Scientist: The target is DNA-directed RNA polymerase subunit Rpo11 from Candidatus Micrarchaeota.

Target sequence: MEVKVLAKEKNVLELELEGGDRSLAQVIAERLNQEKDVDFAAYKVDHPLVSDPRLYVRTKKGDPVKLVLDTLKEIKKEVADFRKQFVEISK

Starting nanobody, numbered sequentially along the chain: EVKLVESGGGLVQPGGSLRLSCAASGSTSGIFLMGWYRQTPGKQRDLVADISIVDREKYGDSVKGRFTISRDNTKNTVYLQMNSLKPEDTAVYYCYGASPGQNDYWGQGTQVTVSS

Colleague: All the structures and binding effects here are computed predictions, not laboratory measurements.

Scientist: The first trial changes the binder's valine 54 to histidine, in CDR2. What is the predicted effect on binding?

Colleague: Decline. Val54 rests against the target's Glu9 and Val12, whereas the histidine variant has no dependable pose. The larger ring may be hard to accommodate there. The starting design remains the parent sequence.

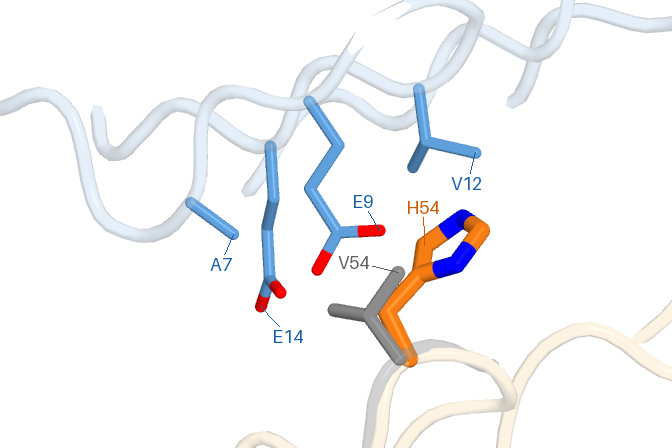
Valine 54 to histidine, overlaid on the parent's pose near target Glu9 and Val12, with the old side chain gray, the new one orange and target residues blue. The close-ups each come from a single predicted structure, whose polar contacts are dashed; the text follows the consensus of the predictions, so the two can differ.

Scientist: Should I expect a boost from phenylalanine 32 to valine in CDR1, together with proline 100 to threonine in CDR3?

Colleague: No, expect a decline. The binder's Phe32 lies against target Phe40, Ala42 and Tyr56, and its Pro100 also meets Phe40. Both substitutions alter the cover over this hydrophobic patch, but the variant's placement is uncertain and neither can be blamed alone.

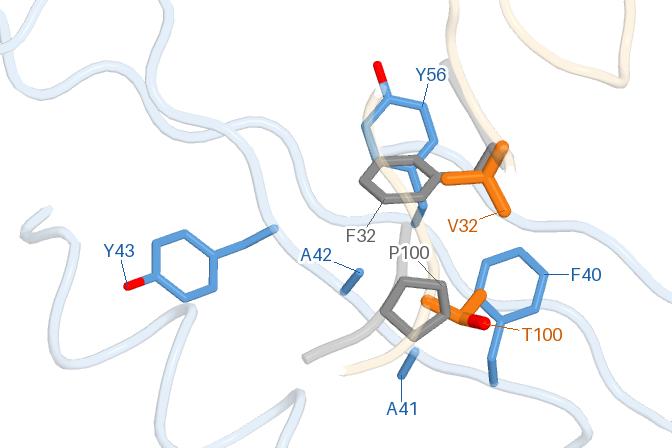
Phenylalanine 32 to valine and proline 100 to threonine, overlaid on the parent's pose beside target Phe40, Ala42 and Tyr56.

Scientist: Is binding preserved with tyrosine 96 to glutamate, in CDR3?

Colleague: Yes, it is predicted to be essentially preserved. The binder trades Tyr96's packing against target Lys44 for a salt bridge to the same lysine, while its Gln102 loses a hydrogen bond to the backbone of target Tyr43. The gains and losses may cancel, and the parent sequence stays.

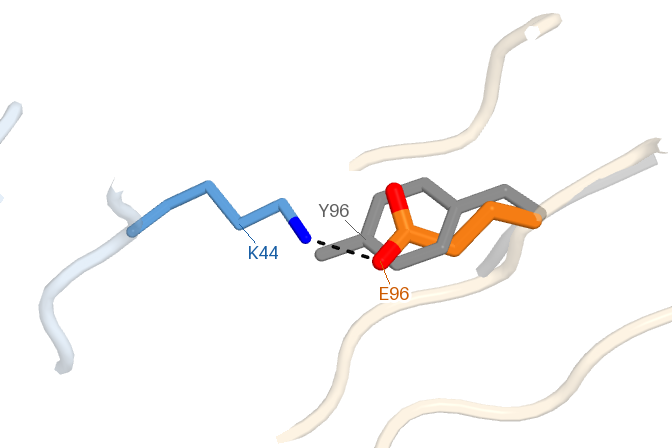
Tyrosine 96 to glutamate, next to target Lys44.

Scientist: How would you sum up phenylalanine 32 to tyrosine, combined with glutamine 102 to valine?

Colleague: A predicted decline. Tyrosine adds a hydroxyl to the ring that sits on the target's hydrophobic patch. Valine lacks the amide with which the binder's Gln102, in CDR3, can bond to the backbone of target Tyr43. Either could be costly, and no reliable pose emerges to tell them apart.

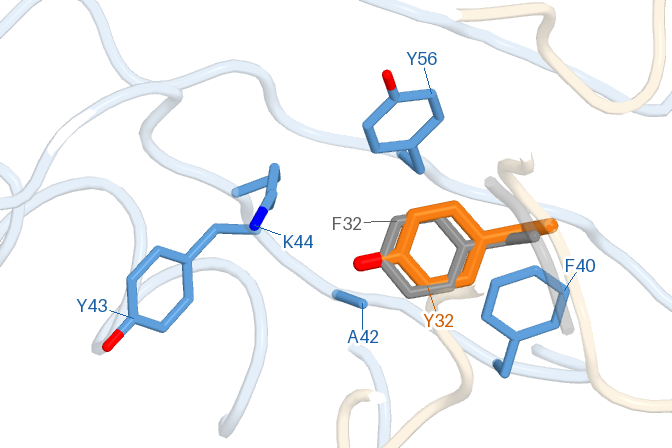
Phenylalanine 32 to tyrosine, with target Phe40, Ala42, Tyr43 and Tyr56.

Scientist: Is serine 52 to arginine, in CDR2, likely to boost binding?

Colleague: No, a decline is expected. The binder's Ser52 hydrogen-bonds to target Glu14. Arginine could in principle pair with that glutamate, but the variant doesn't settle into a clear position. I suspect the site suits a short polar group, and a complementary charge cannot make up for the extra length.

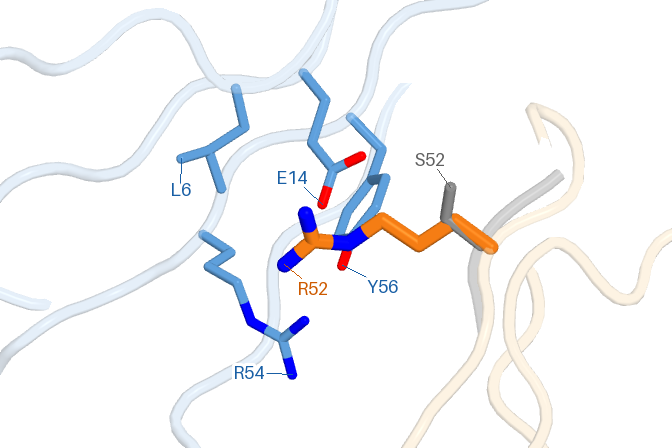
Serine 52 to arginine, overlaid on the parent's pose near target Glu14, Arg54 and Tyr56.

Scientist: Does binding survive arginine 56 to valine, also in CDR2?

Colleague: In the predictions it is preserved and improved. The binder's Arg56 lies against target Leu6 and hydrogen-bonds to its backbone. Valine gives up that bond, keeps the Leu6 contact and also touches target Glu14. A compact side chain may fit these strands better, with less flexibility to lose on binding. This variant becomes the parent sequence.

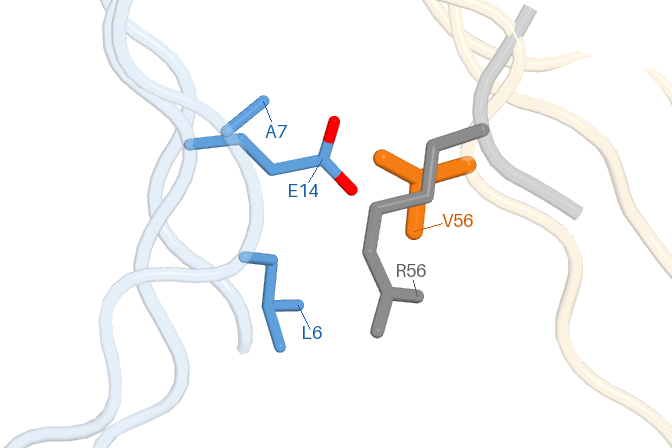
Arginine 56 to valine, beside target Leu6, Ala7 and Glu14.

Scientist: Briefly, what is the consequence of phenylalanine 32 to arginine plus serine 52 to glutamate?

Colleague: A large predicted decline, with no trustworthy pose. One substitution puts a charge where the binder's ring covers target Phe40, Ala42 and Tyr56. The other replaces the hydrogen-bond donor facing target Glu14 with a like charge. Both look unfavorable, though their shares are unknown.

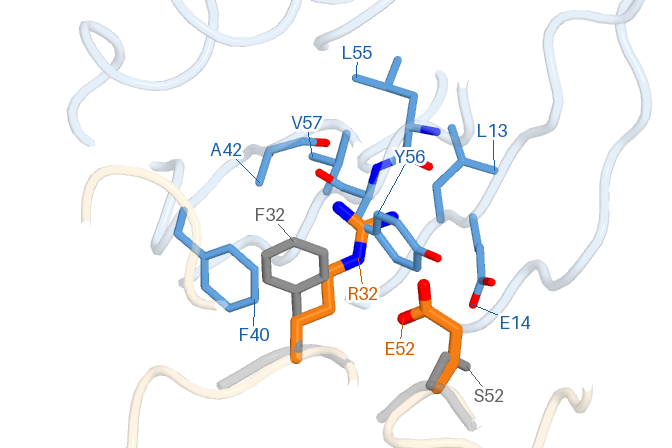
Phenylalanine 32 to arginine and serine 52 to glutamate, overlaid on the parent's pose among target Glu14, Phe40, Ala42 and Tyr56.

Scientist: Should I expect a gain from serine 29 to threonine and leucine 33 to histidine, both in CDR1?

Colleague: No, expect a decline. The binder's Ser29 only grazes target Arg58, while its Leu33 leans on target Lys44. A lysine's hydrocarbon stem offers a nonpolar surface that may suit leucine better than histidine. But the substitutions come together, and the new contacts can't be established.

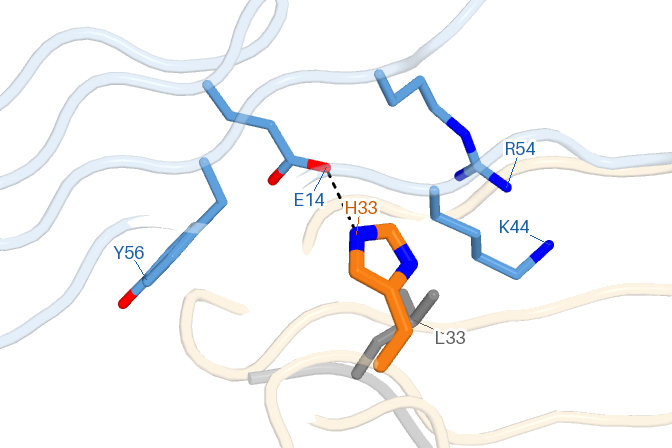
Leucine 33 to histidine, with target Glu14, Lys44, Arg54 and Tyr56.

Scientist: Is binding maintained with leucine 33 to valine and valine 56 to leucine?

Colleague: No, it is predicted to be greatly reduced. The shorter side chain at binder position 33 may fall short of target Lys44, and the longer one at 56 may crowd target Leu6 and Glu14. With the pose unresolved, both ideas are tentative, but keeping these positions hydrophobic is evidently not enough.

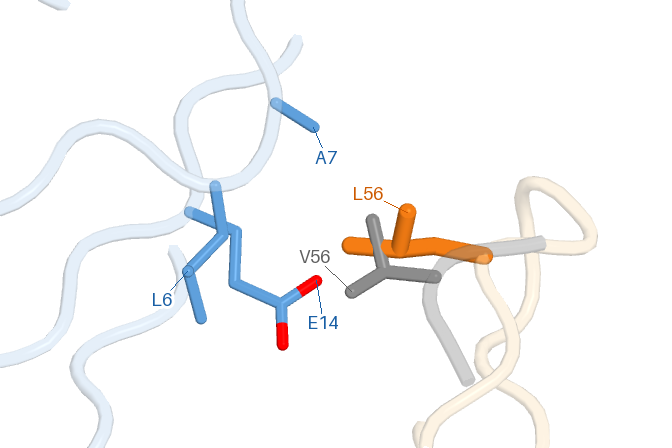
Valine 56 to leucine, near target Leu6, Ala7 and Glu14.

Scientist: What is the short verdict on phenylalanine 32 to leucine alone?

Colleague: A steep predicted decline. The ring's contacts with target Phe40, Ala42 and Tyr56 give way to no well-defined arrangement. This trial isolates binder position 32, and since leucine is also hydrophobic, the patch probably needs phenylalanine's broad, flat face. The earlier tyrosine variant hints that the ring should stay unsubstituted, although it carries a second change.

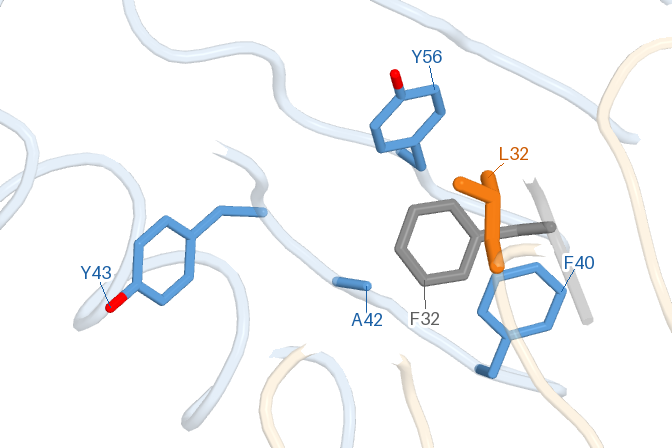
Phenylalanine 32 to leucine, beside target Phe40, Ala42 and Tyr56.

Scientist: Would valine 56 to isoleucine boost binding?

Colleague: No, a decline is predicted. Isoleucine keeps the contact with target Glu14 but meets Ala7 instead of Leu6. Elsewhere, the binder's Ile53 gains packing against target Arg58, and its Pro100 against target Ala42, so the contacts don't readily explain the result. Still, every longer side chain tried at binder position 56 fares worse than valine, suggesting limited room.

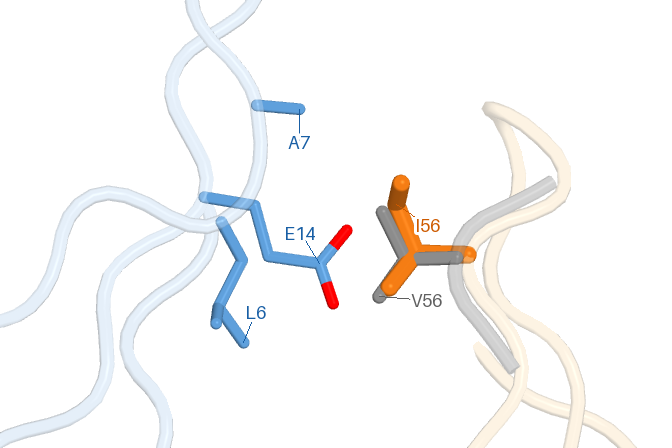
Valine 56 to isoleucine, with target Leu6, Ala7 and Glu14.

Scientist: Is binding preserved with proline 100 to leucine?

Colleague: No, the predicted loss is large. The binder's Pro100 sits against target Phe40, and the leucine variant cannot be placed with any certainty. Proline restricts the backbone as well as supplying a nonpolar surface, so it may hold CDR3 in shape. That would also fit the earlier trial involving threonine.

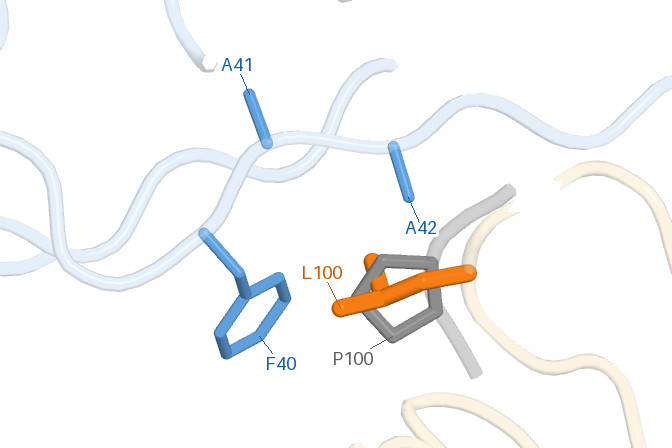
Proline 100 to leucine, near target Phe40, Ala41 and Ala42.

Scientist: What does isoleucine 53 to phenylalanine, in CDR2, do to binding?

Colleague: A large predicted improvement. In the parent sequence, Ile53 only brushes target Phe40 and Arg58. Phenylalanine packs against both, and against target Val12 and Tyr56, apparently filling a broad surface that isoleucine leaves underused. The binder's framework Tyr37 also regains a hydrogen bond to target Lys44, while its Val54 loses touch with target Glu9. This is the new parent sequence.

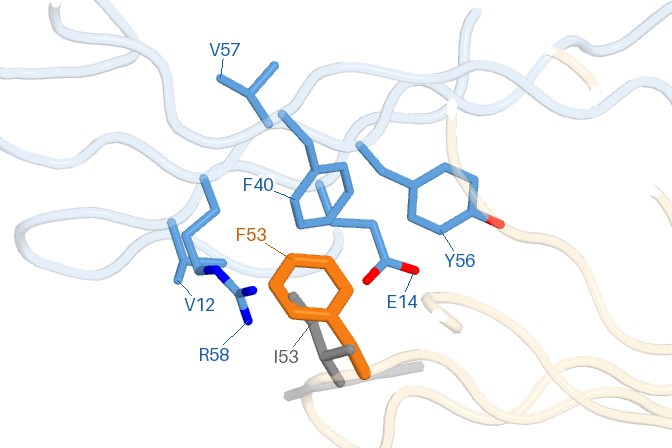
Isoleucine 53 to phenylalanine, among target Val12, Phe40, Tyr56 and Arg58.

Scientist: Should I expect serine 52 to glycine to strengthen binding?

Colleague: No, expect it to weaken. The binder's Ser52 bonds to target Glu14 and, in this parent, also rests against target Tyr56. Glycine retains only a faint contact with Glu14. Taken with the arginine and glutamate variants, this suggests the position needs a small hydrogen-bond donor, and being small is insufficient.

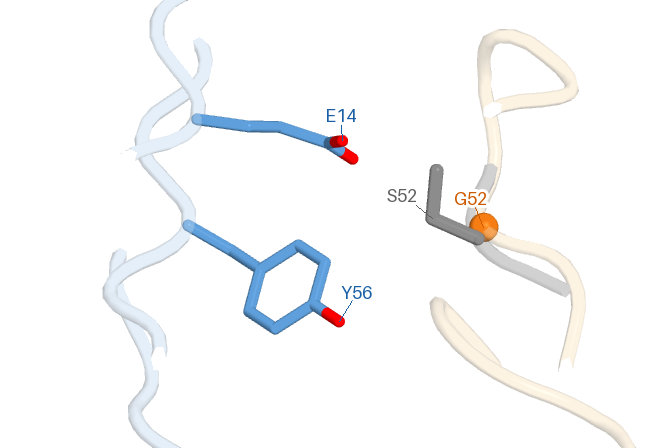
Serine 52 to glycine, beside target Glu14 and Tyr56.

Scientist: Does binding hold up with aspartate 50 to tyrosine, in CDR2?

Colleague: No, it is predicted to be reduced. The binder's Asp50 forms a salt bridge with target Arg54, but sits near the like charge of Asp46 in a target loop. Tyrosine removes that repulsion, hydrogen-bonds to Asp46 and packs against it and target Lys44. The binder's Val54, Lys58 and Tyr96 gain contacts too.

However, the bridge to Arg54 disappears, as does one between binder Lys58 and target Glu16. Those charge pairs seem to be worth more than the added contacts.

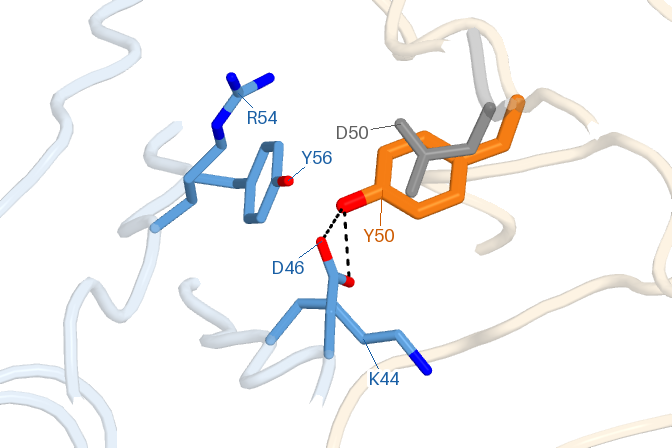
Aspartate 50 to tyrosine, with target Lys44, Asp46 and Arg54.

Scientist: How would you sum up valine 54 to serine in CDR2, together with alanine 98 to leucine in CDR3?

Colleague: A predicted improvement. Binder position 54 exchanges packing against target Val12 for a hydrogen bond to target Glu14, and Leu98 reaches target Lys44, where alanine has no lasting contact. Meanwhile, binder Ser52 loses its packing with target Tyr56, and binder Val56 with Glu14. A small donor beside a glutamate and a nonpolar chain along a lysine both make chemical sense, but neither substitution can take the credit alone. Both are carried forward.

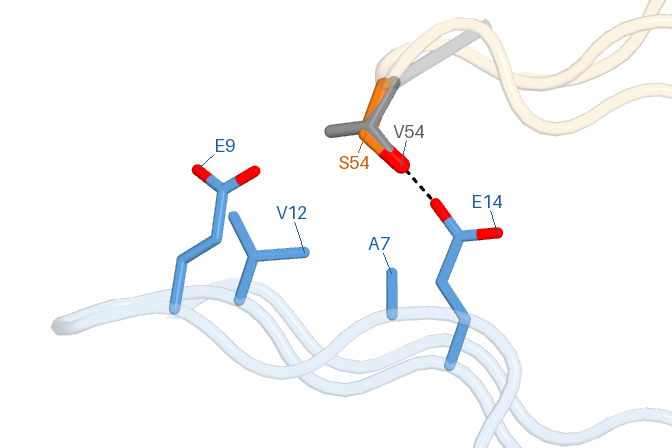
Valine 54 to serine, near target Glu9, Val12 and Glu14.

Scientist: Which design is best overall?

Colleague: That one, which combines isoleucine 53 to phenylalanine, valine 54 to serine, arginine 56 to valine and alanine 98 to leucine. It is predicted to bind far better than the starting design, and its interface is modelled with confidence.

Final sequence: EVKLVESGGGLVQPGGSLRLSCAASGSTSGIFLMGWYRQTPGKQRDLVADISFSDVEKYGDSVKGRFTISRDNTKNTVYLQMNSLKPEDTAVYYCYGLSPGQNDYWGQGTQVTVSS

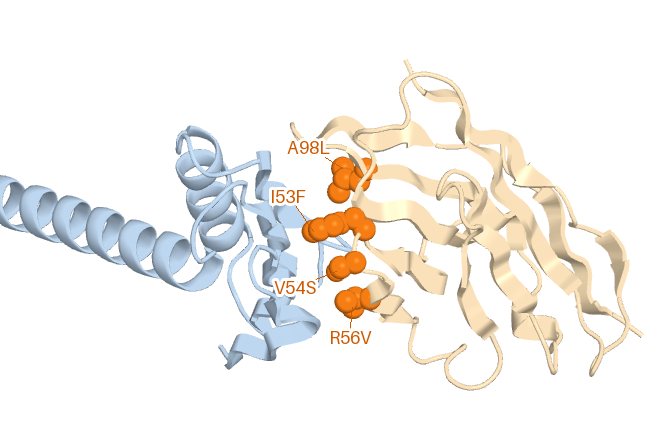
The whole final complex, with the target pale blue, the binder pale orange and side chains that differ from the start as orange spheres.

Scientist: So what does this target want from a binder?

Colleague: The predictions favor aromatic cover for the target's strands around Val12, Phe40, Ala42 and Tyr56, supplied by the binder's Phe32 and Phe53, with a rigid Pro100 alongside. They favor small hydroxyl groups facing target Glu14, at binder position 52 and probably 54, and a compact Val56 against target Leu6.

In the best design, target Lys44 is flanked by binder Leu33, Tyr96 and Leu98 and bonded by Tyr37, though position 96 also tolerates glutamate. Binder Gln102 holds the backbone of target Tyr43. The salt bridges appear worth keeping, from binder Asp50 to target Arg54 and from binder Lys58 to target Glu16 and Asp46.

On the binder, the predictions argue against replacing Phe32 or Pro100, adding bulk at 52, 54 or 56, removing the Ser52 hydroxyl, or trading those salt bridges for extra packing.